Side-chain requirements of a nanobody interface with RuvC

The surface that the nanobody covers on RuvC consists of helical segments, the glycine-containing loop between two of them, an exposed strand edge and a loop near the C-terminus. The target is the crossover junction endodeoxyribonuclease RuvC from the Patescibacteria group, a member of a family that resolves Holliday junctions. All structures and effects on binding described here are inferred by computation, and none has been observed experimentally.

The target sequence is: MRILAIDPGYERLGIAILEKNPGDKKETLLYSDCFKTSAKLAFVTRLSQIGKELERLIDEYQPKALAIETLFFTNNQKTAMCVSEARGVIIYTMASRGLSVHEYNPLQIKIAVTGHGKSDKKQVIAMVPRLIDIKKEIAHDDEYDAIAIGLTCMASEYRKIT

The starting nanobody, of 123 residues, is: QVQLVESGGGLVQAGGSLRLSCAASGSISRFNIMGWYRQAPGKERELVAAIWRNGVTNYADSVKGRFTISRDNAKNTVYLQMNSLKPEDTAVYYCNFVQLYPVSIIGDLEQYWGKGTPVTVSS

Predicted starting complex, target first:
Amino acid sequence: MRILAIDPGYERLGIAILEKNPGDKKETLLYSDCFKTSAKLAFVTRLSQIGKELERLIDEYQPKALAIETLFFTNNQKTAMCVSEARGVIIYTMASRGLSVHEYNPLQIKIAVTGHGKSDKKQVIAMVPRLIDIKKEIAHDDEYDAIAIGLTCMASEYRKIT
Amino acid sequence: QVQLVESGGGLVQAGGSLRLSCAASGSISRFNIMGWYRQAPGKERELVAAIWRNGVTNYADSVKGRFTISRDNAKNTVYLQMNSLKPEDTAVYYCNFVQLYPVSIIGDLEQYWGKGTPVTVSS
């Protein structure tokens, strides 16, 4: 089972591709990145770049599902609107390619990764390498956030394990 | 209906040991995460330890090296071995089981809680 996980953003997207095959003890990280678009570009162009990058990753890795964090209130309403629009592009791109789409809120992610709903970001990041085999150096926290979303989705696949 | 049954609490002198256990009944599901929380009088409930289905563990800093969490997946049972107990470990201990449901547009995560078992550590 291979999934694409996205920590949605407008300027920065956390992206991770996770795999767990029958018989594996842990998930494996196949890909992670912090995908950025230039603030100098028109909004439509930035959304197009997001869609194109996701199409490239779908073609290369052939994931079956998208795991994405739900939109929640932030301190910046303009940022929240842009993130919501980017989420629309992400979800459309995946659904049009036949991927199932799964959303998780921050509480679900914290519980799934640390066992504790009141955990902070440092605790989540510390647990990630204990739950998934990572064979690369992770350059950005956004990558860890995407991996955590992916781990939450993988934990919810109990019927495929039976 | 899932029911969690805790046992093993009680009164113990400082430096002593207790072993808590908690079993799920009425469930056919395999729980991804099992754990223990505690709540002392006048304080918030806090995580003590959690254990994943594959054996990965997470401990509160205050109990590292003294407490050991383990699970028996076949019996849907979680254990907490508490060694070198201190008066500040006095609390009601609650077991917690987390069940993740099948994949959907919005993922489902449910928590089940025991009724609590009191632990008193006297000096």
């Amino acid at each position: 089972m291979r999934i694409l996980a996205i920590d949605p953003g407008y300027e920065r997207l956390g992206i991770a591709i996770l795999e767990k095959n029958p018989g594996d003890k842990k998930e494996t990280l196949l890909y992670s990145d912090c995908f950025k678009t230039s603030a100098k570009l028109a909004f439509v162009t930035r959304l197009s770049q997001i869609g194109k990058e996701l199409e490239r990753l779908i073609d290369e890795y052939q994931p079956k599902a998208l795991a994405i964090e739900t939109l929640f209130f932030t301190n910046n309403q303009k940022t929240a609107m842009c993130v919501s629009e980017a989420r629309g592009v992400i979800i459309y791109t995946m659904a049009s390619r036949g991927l199932s789409v799964h959303e998780y809120n921050p509480l679900q992610i914290k519980i799934a990764v640390t066992g504790h709903g009141k955990s902070d970001k440092k605790q989540v990041i510390a647990m990630v390498p204990r739950l998934i085999d990572i064979k690369k150096e992770i350059a950005h926290d956004d990558e860890y956030d995407a991996i955590a979303i992916g781990l939450t989705c993988m934990a919810s696949e109990y019927r495929k394990i039976t | 209906q899932v029911q969690l049954v805790e046992s093993g609490g009680g009164l113990v002198q400082a430096g002593g040991s207790l072993r808590l256990s908690c079993a799920a009944s009425g469930s056919i599901s395999r729980f991804n995460i099992m754990g223990w929380y505690r709540q002392a009088p006048g304080k918030e409930r806090e995580l003590v330890a959690a254990i994943w289905r594959n054996g990965v563990t997470n401990y509160a800093d205050s109990v590292k090296g003294r407490f050991t969490i383990s699970r028996d997946n076949a019996k849907n049972t979680v254990y907490l071995q508490m060694n070198s107990l201190k008066p500040e470990d006095t609390a009601v201990y609650y077991c917690n089981f987390v069940q993740l449901y099948p994949v959907s547009i919005i993922g489902d995560l449910e928590q089940y809680w025991g009724k609590g078992t009191p632990v008193t550590v006297s000096s």

Numbering is sequential along each chain and follows no antibody scheme. In the starting model, CDR1 and CDR2 meet target residues 111 to 115, with CDR2 also reaching Met127, Arg130 and Leu131. The framework residues Tyr37 and Leu47 lie against target His116, and CDR3 pairs its backbone with that of target Glu103. Each mutant is made from the running best, initially this design, and compared with it.

The first mutant carries Tyr101→Glu in CDR3, where the tyrosine only grazes target Ser156 and Tyr158. Computed binding goes down sharply, and the mutant has no reliable pose. So light a contact hardly explains the loss, although the ring may support the loop, and a carboxylate may be unwelcome near target Glu157.

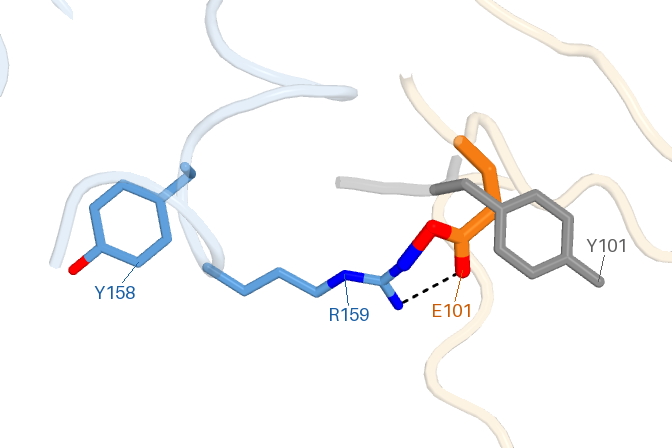
Tyr101→Glu near target Tyr158 and Arg159, with the old side chain in gray, the new one in orange and target residues in blue, as in all the close-ups. Each close-up shows one of several predicted models, with close polar atoms joined by dashes; the discussion ignores those that don't recur across predictions.

Thr57→Leu alters a CDR2 residue that hydrogen bonds to target Arg130 through its backbone. Here computed binding goes down. That bond survives, and binder Asn58 and Val103 gain contacts with target Arg130 and Tyr104 respectively, but binder Leu109 loses its packing on target Ile111. The local contacts offer no clear explanation.

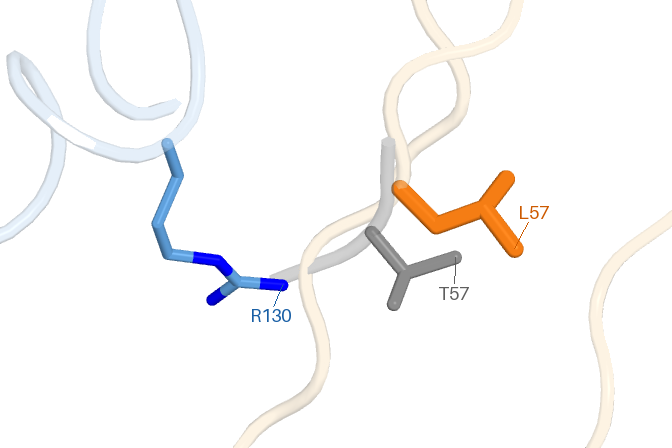
Thr57→Leu beside target Arg130.

In CDR1, Ile33→Glu replaces a side chain that packs against target Ile111, Ala112 and Gly115. The substitution sends computed binding far down, and no pose can be assigned with confidence. A carboxylate on this nonpolar patch would probably shed water without finding a compensating partner.

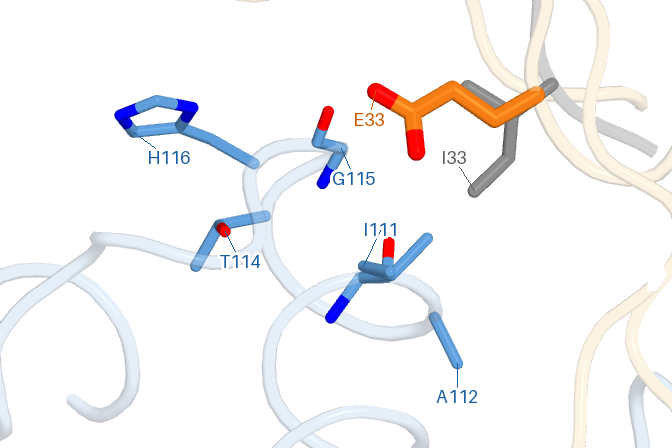
Ile33→Glu, laid onto the earlier design's pose, with target Ile111, Ala112, Thr114, Gly115 and His116.

Tyr101→Val returns to the binder tyrosine that brushes target Ser156 and Tyr158. Computed binding goes down, though less than with glutamate, and the pose is again uncertain. Charge alone therefore cannot account for both results, and the shared loss of the aromatic ring is the more plausible cause.

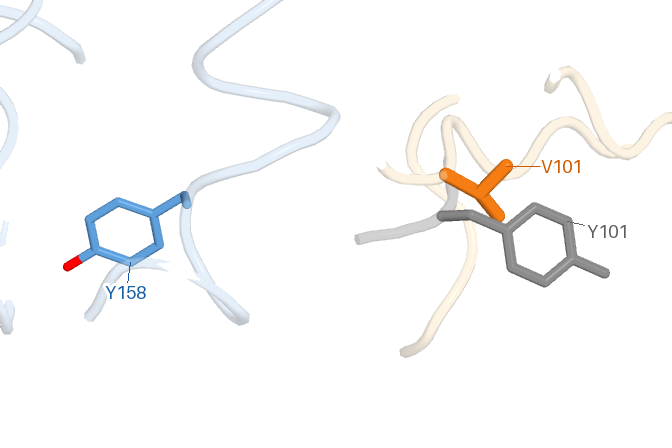
Tyr101→Val near target Tyr158.

The neighboring substitution Leu100→Arg removes a leucine that rests on target Ser156. With arginine, computed binding goes down by a large margin. The model gives no dependable placement, but a long, charged side chain may be hard to accommodate where the leucine lies against the target.

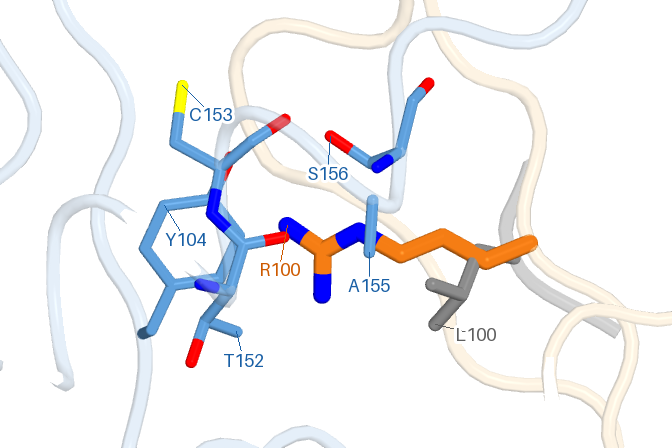
Leu100→Arg, laid onto the earlier design's pose, with target Tyr104, Thr152, Cys153, Ala155 and Ser156.

Trp52→Gln changes a CDR2 residue that hydrogen bonds to the backbone of target Ala112 and packs on Val113, Thr114, Gly115, Met127 and Leu131. Computed binding goes down steeply, leaving no credible pose. Glutamine can donate a hydrogen bond, but it presumably cannot replace the broad indole surface that spans these parts of the target.

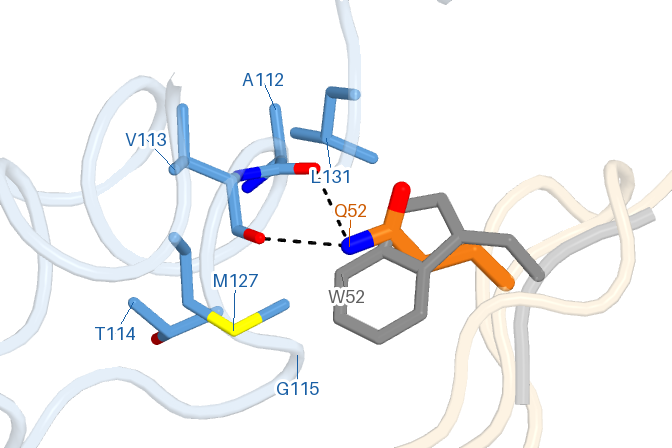
Trp52→Gln among target Ala112, Val113, Thr114, Gly115, Met127 and Leu131.

Thr57→Val exchanges a hydroxyl for a methyl group on the binder residue whose backbone bonds to target Arg130. Computed binding goes far down, and the complex is not confidently modelled. A backbone contact does not explain this sensitivity. Since valine and leucine both lack the hydroxyl, that group may help to hold the local conformation or keep the site hydrated.

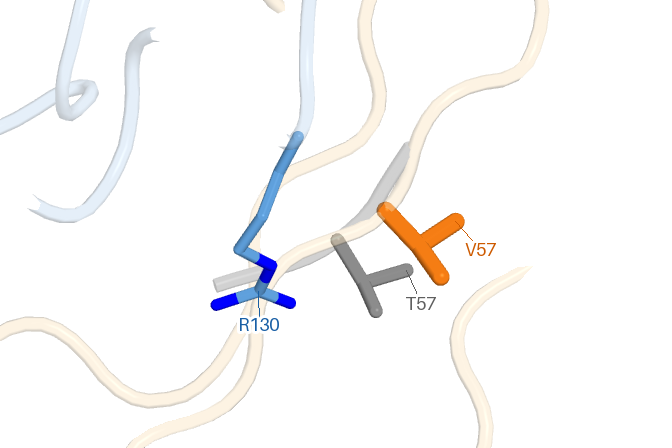
Thr57→Val beside target Arg130.

In CDR3, Val103→Asn replaces a residue in marginal contact with target His102. Computed binding is essentially unchanged. The new residue forms a backbone hydrogen bond with that histidine, apparently to little net benefit. The substitution is not kept, and the starting design remains the running best.

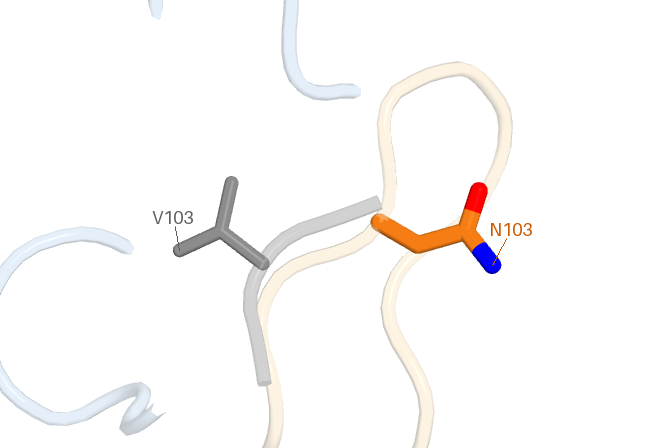
Val103→Asn, with the old binder laid onto the new pose and no target residue close enough to be drawn.

Pro102→Leu changes a CDR3 proline that packs on target Tyr158. Computed binding goes up, and this mutant becomes the running best. The leucine packs on target His102, Tyr104, Ser156 and Tyr158, while its backbone hydrogen bonds with the backbones of Glu157 and Arg159. Binder Ile105 also gains packing on target Val101. Proline has no amide hydrogen and restricts the chain, so the gain probably combines a backbone free to pair with the target loop and a side chain that reaches further over aromatic residues.

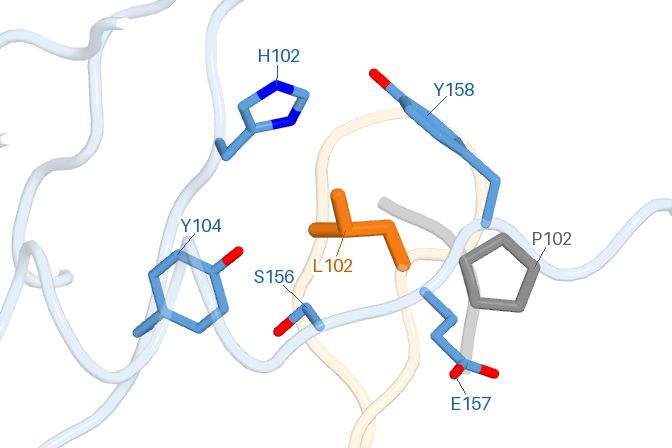
Pro102→Leu, with the old binder laid onto the new pose, near target His102, Tyr104, Ser156, Glu157 and Tyr158.

With Leu102 in place, Asn32→Val alters a CDR1 residue that hydrogen bonds to the backbone of target Ala155. In this mutant computed binding goes down. Valine packs on the alanine instead, and binder Leu100 loses its own contact there. Nonpolar contact appears to be a poor exchange for the hydrogen bond.

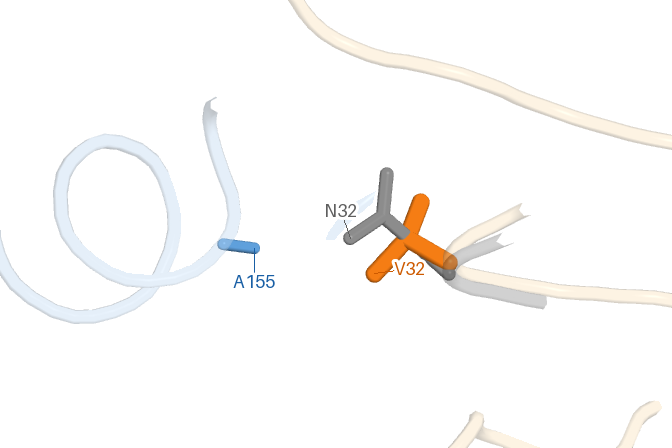
Asn32→Val beside target Ala155.

Asn32→Gly removes the same side chain, the partner of the target Ala155 backbone, altogether. Again computed binding goes down. Glycine makes no persistent contact, and although binder Arg30 and Phe31 gain contacts with target Glu157 and Ala155 respectively, binder Arg53 loses its salt bridge to Glu157 and Leu100 its packing on Ala155. Both results suggest that the asparagine's hydrogen bond helps to position the surrounding residues.

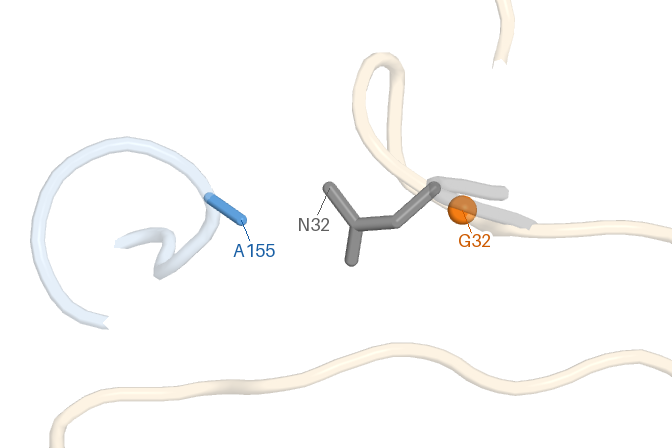
Asn32→Gly beside target Ala155.

Ile33→Phe puts an aromatic ring in place of the binder isoleucine, which now packs on target Ile111 and Ala112. Computed binding goes down heavily, with no trustworthy pose. Hydrophobicity is evidently not sufficient, and the ring may be too large or too flat for the space.

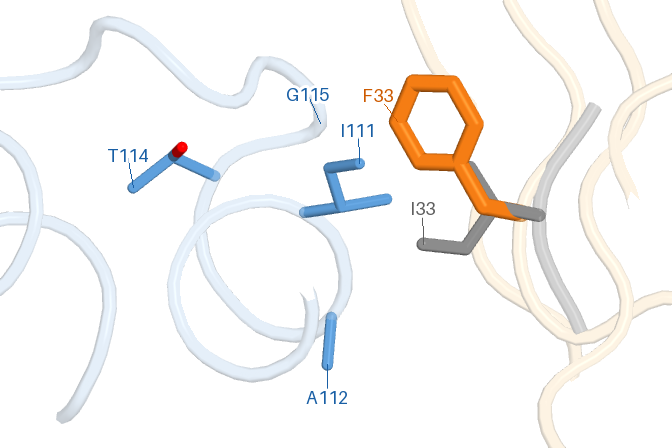
Ile33→Phe with target Ile111, Ala112, Thr114 and Gly115.

Leu100→Glu acts on a residue that, in the running best, packs on target Ala112, Ala155 and Ser156 and pairs its backbone with Glu157. The outcome is large, with computed binding going far down and the pose unresolved. Since arginine also costs heavily, the site seems to disfavor charge of either sign, as expected for a side chain lying against alanines.

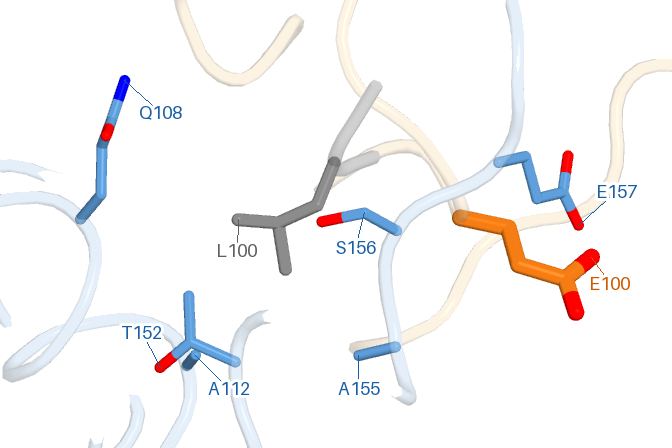
Leu100→Glu, laid onto the earlier design's pose, with target Gln108, Ala112, Thr152, Ala155, Ser156 and Glu157.

Ser104→Gly trims a CDR3 residue that lies only loosely against target His102 and Tyr158. Computed binding goes up, and the running best now carries both Leu102 and Gly104. The glycine makes only faint contact with target Tyr158, Arg159 and Ile161, so direct interactions do not explain the gain. Glycine allows backbone angles that are unfavorable for serine, and may let the loop turn with less strain.

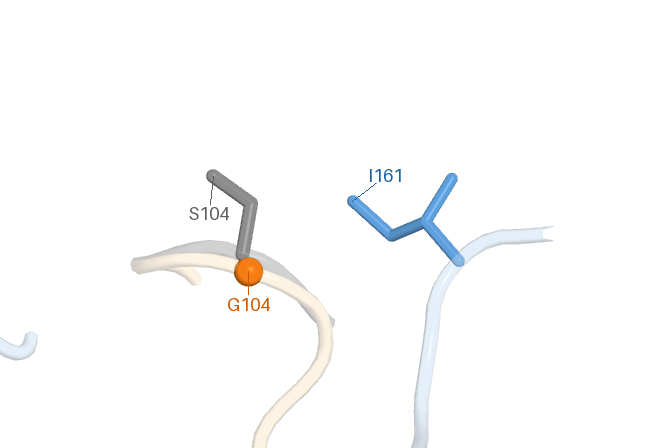
Ser104→Gly near target Ile161.

Ile33→Thr keeps the branched shape of the residue packed on target Ile111 and Ala112, in a smaller and more polar form. Computed binding goes down sharply. Threonine hardly reaches those residues or Gly115. Binder Asn58 gains a hydrogen bond to target Arg130, but binder Asn32, Trp52 and Arg53 lose their respective contacts with target Ala155, Gly115 and Glu157. Taken with glutamate and phenylalanine, this suggests that the site needs both the size and the aliphatic character of isoleucine.

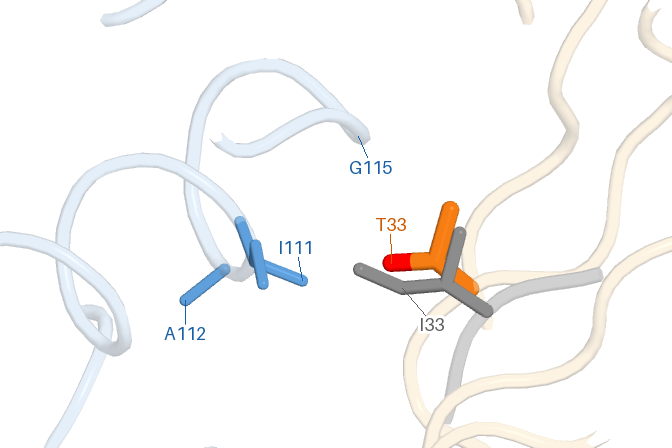
Ile33→Thr with target Ile111, Ala112 and Gly115.

Trp52→Thr shortens the binder side chain that bonds to target Ala112 and extends across Val113, Thr114, Gly115, Met127 and Leu131. Once more, computed binding goes far down and no convincing pose emerges. As with glutamine, the likely cause is that a smaller, polar residue leaves much of this surface uncovered.

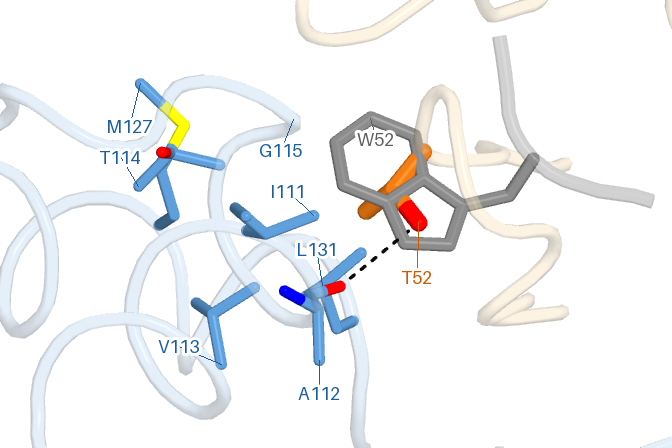
Trp52→Thr among target Ile111, Ala112, Val113, Thr114, Gly115, Met127 and Leu131.

Gln99→Glu places a charge on a CDR3 residue that has only fleeting contact with target Glu157. Computed binding goes down. The glutamate forms a salt bridge with target Arg159, but that arginine now lies close to binder Arg30 and loses its packing with binder Val103. The repulsion and lost packing may outweigh the new ion pair, and the nearby target Glu157 may add to the cost.

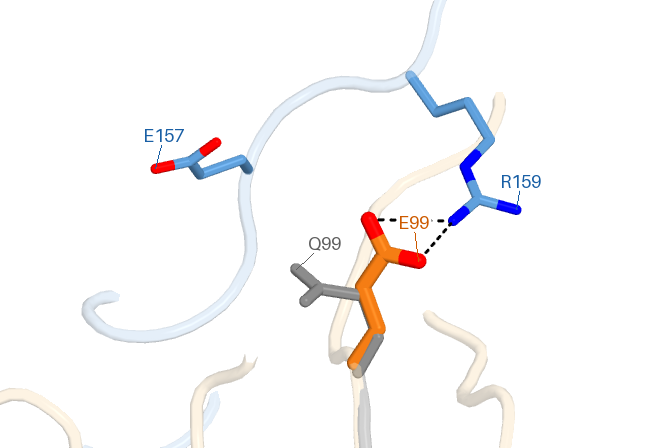
Gln99→Glu near target Glu157 and Arg159.

In CDR2, Asn54→Arg lengthens a residue that skims target Lys25 and Lys26. Computed binding stays about level, and the substitution is not kept. The arginine forms a salt bridge with target Glu27, hydrogen bonds to the backbones of Lys25 and Leu131 and packs on Lys26, but also approaches the like charge of Lys20. Elsewhere, binder Tyr101 and Leu102 gain contacts with target Gln108 and Tyr104 respectively. Repulsion and the cost of ordering a flexible side chain may cancel these gains.

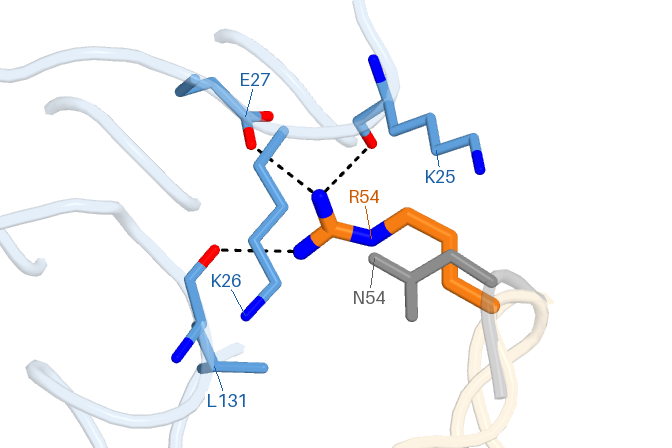
Asn54→Arg with target Lys25, Lys26, Glu27 and Leu131.

The best design overall thus carries Pro102→Leu and Ser104→Gly. Its computed binding is far above that of the start, although the predicted interface is only moderately confident.

Its sequence is: QVQLVESGGGLVQAGGSLRLSCAASGSISRFNIMGWYRQAPGKERELVAAIWRNGVTNYADSVKGRFTISRDNAKNTVYLQMNSLKPEDTAVYYCNFVQLYLVGIIGDLEQYWGKGTPVTVSS

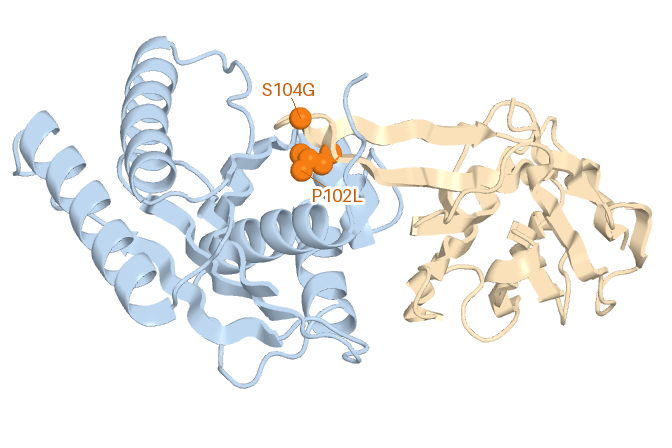
The final complex, with the target in pale blue, the binder in pale orange and the side chains that differ from the start as orange spheres.

The predictions favor a binder that covers the target's nonpolar patches with closely fitted side chains. These are tryptophan at binder position 52, spanning target residues 112 to 115, Met127 and Leu131; isoleucine at 33, on target Ile111 and Ala112; and leucine at 100, against target Ala112, Ala155 and Ser156. Along the target's C-terminal loop, they favor leucine at 102, with a backbone able to pair with Glu157 and Arg159, a flexible glycine at 104, and asparagine at 32 to bond with the Ala155 backbone. Thr57 and Tyr101 of the binder are also preferred over the replacements tried, for less certain reasons, whereas positions 54 and 103 each tolerate the one alternative tested.

The models argue against charge at binder positions 33, 99 and 100, a bulkier or more polar residue at 33, a smaller polar one at 52, and proline at 102. Added salt bridges at the crowded, charged margins of this surface bring no predicted benefit in the cases examined, and the computed gains come instead from the fit of CDR3.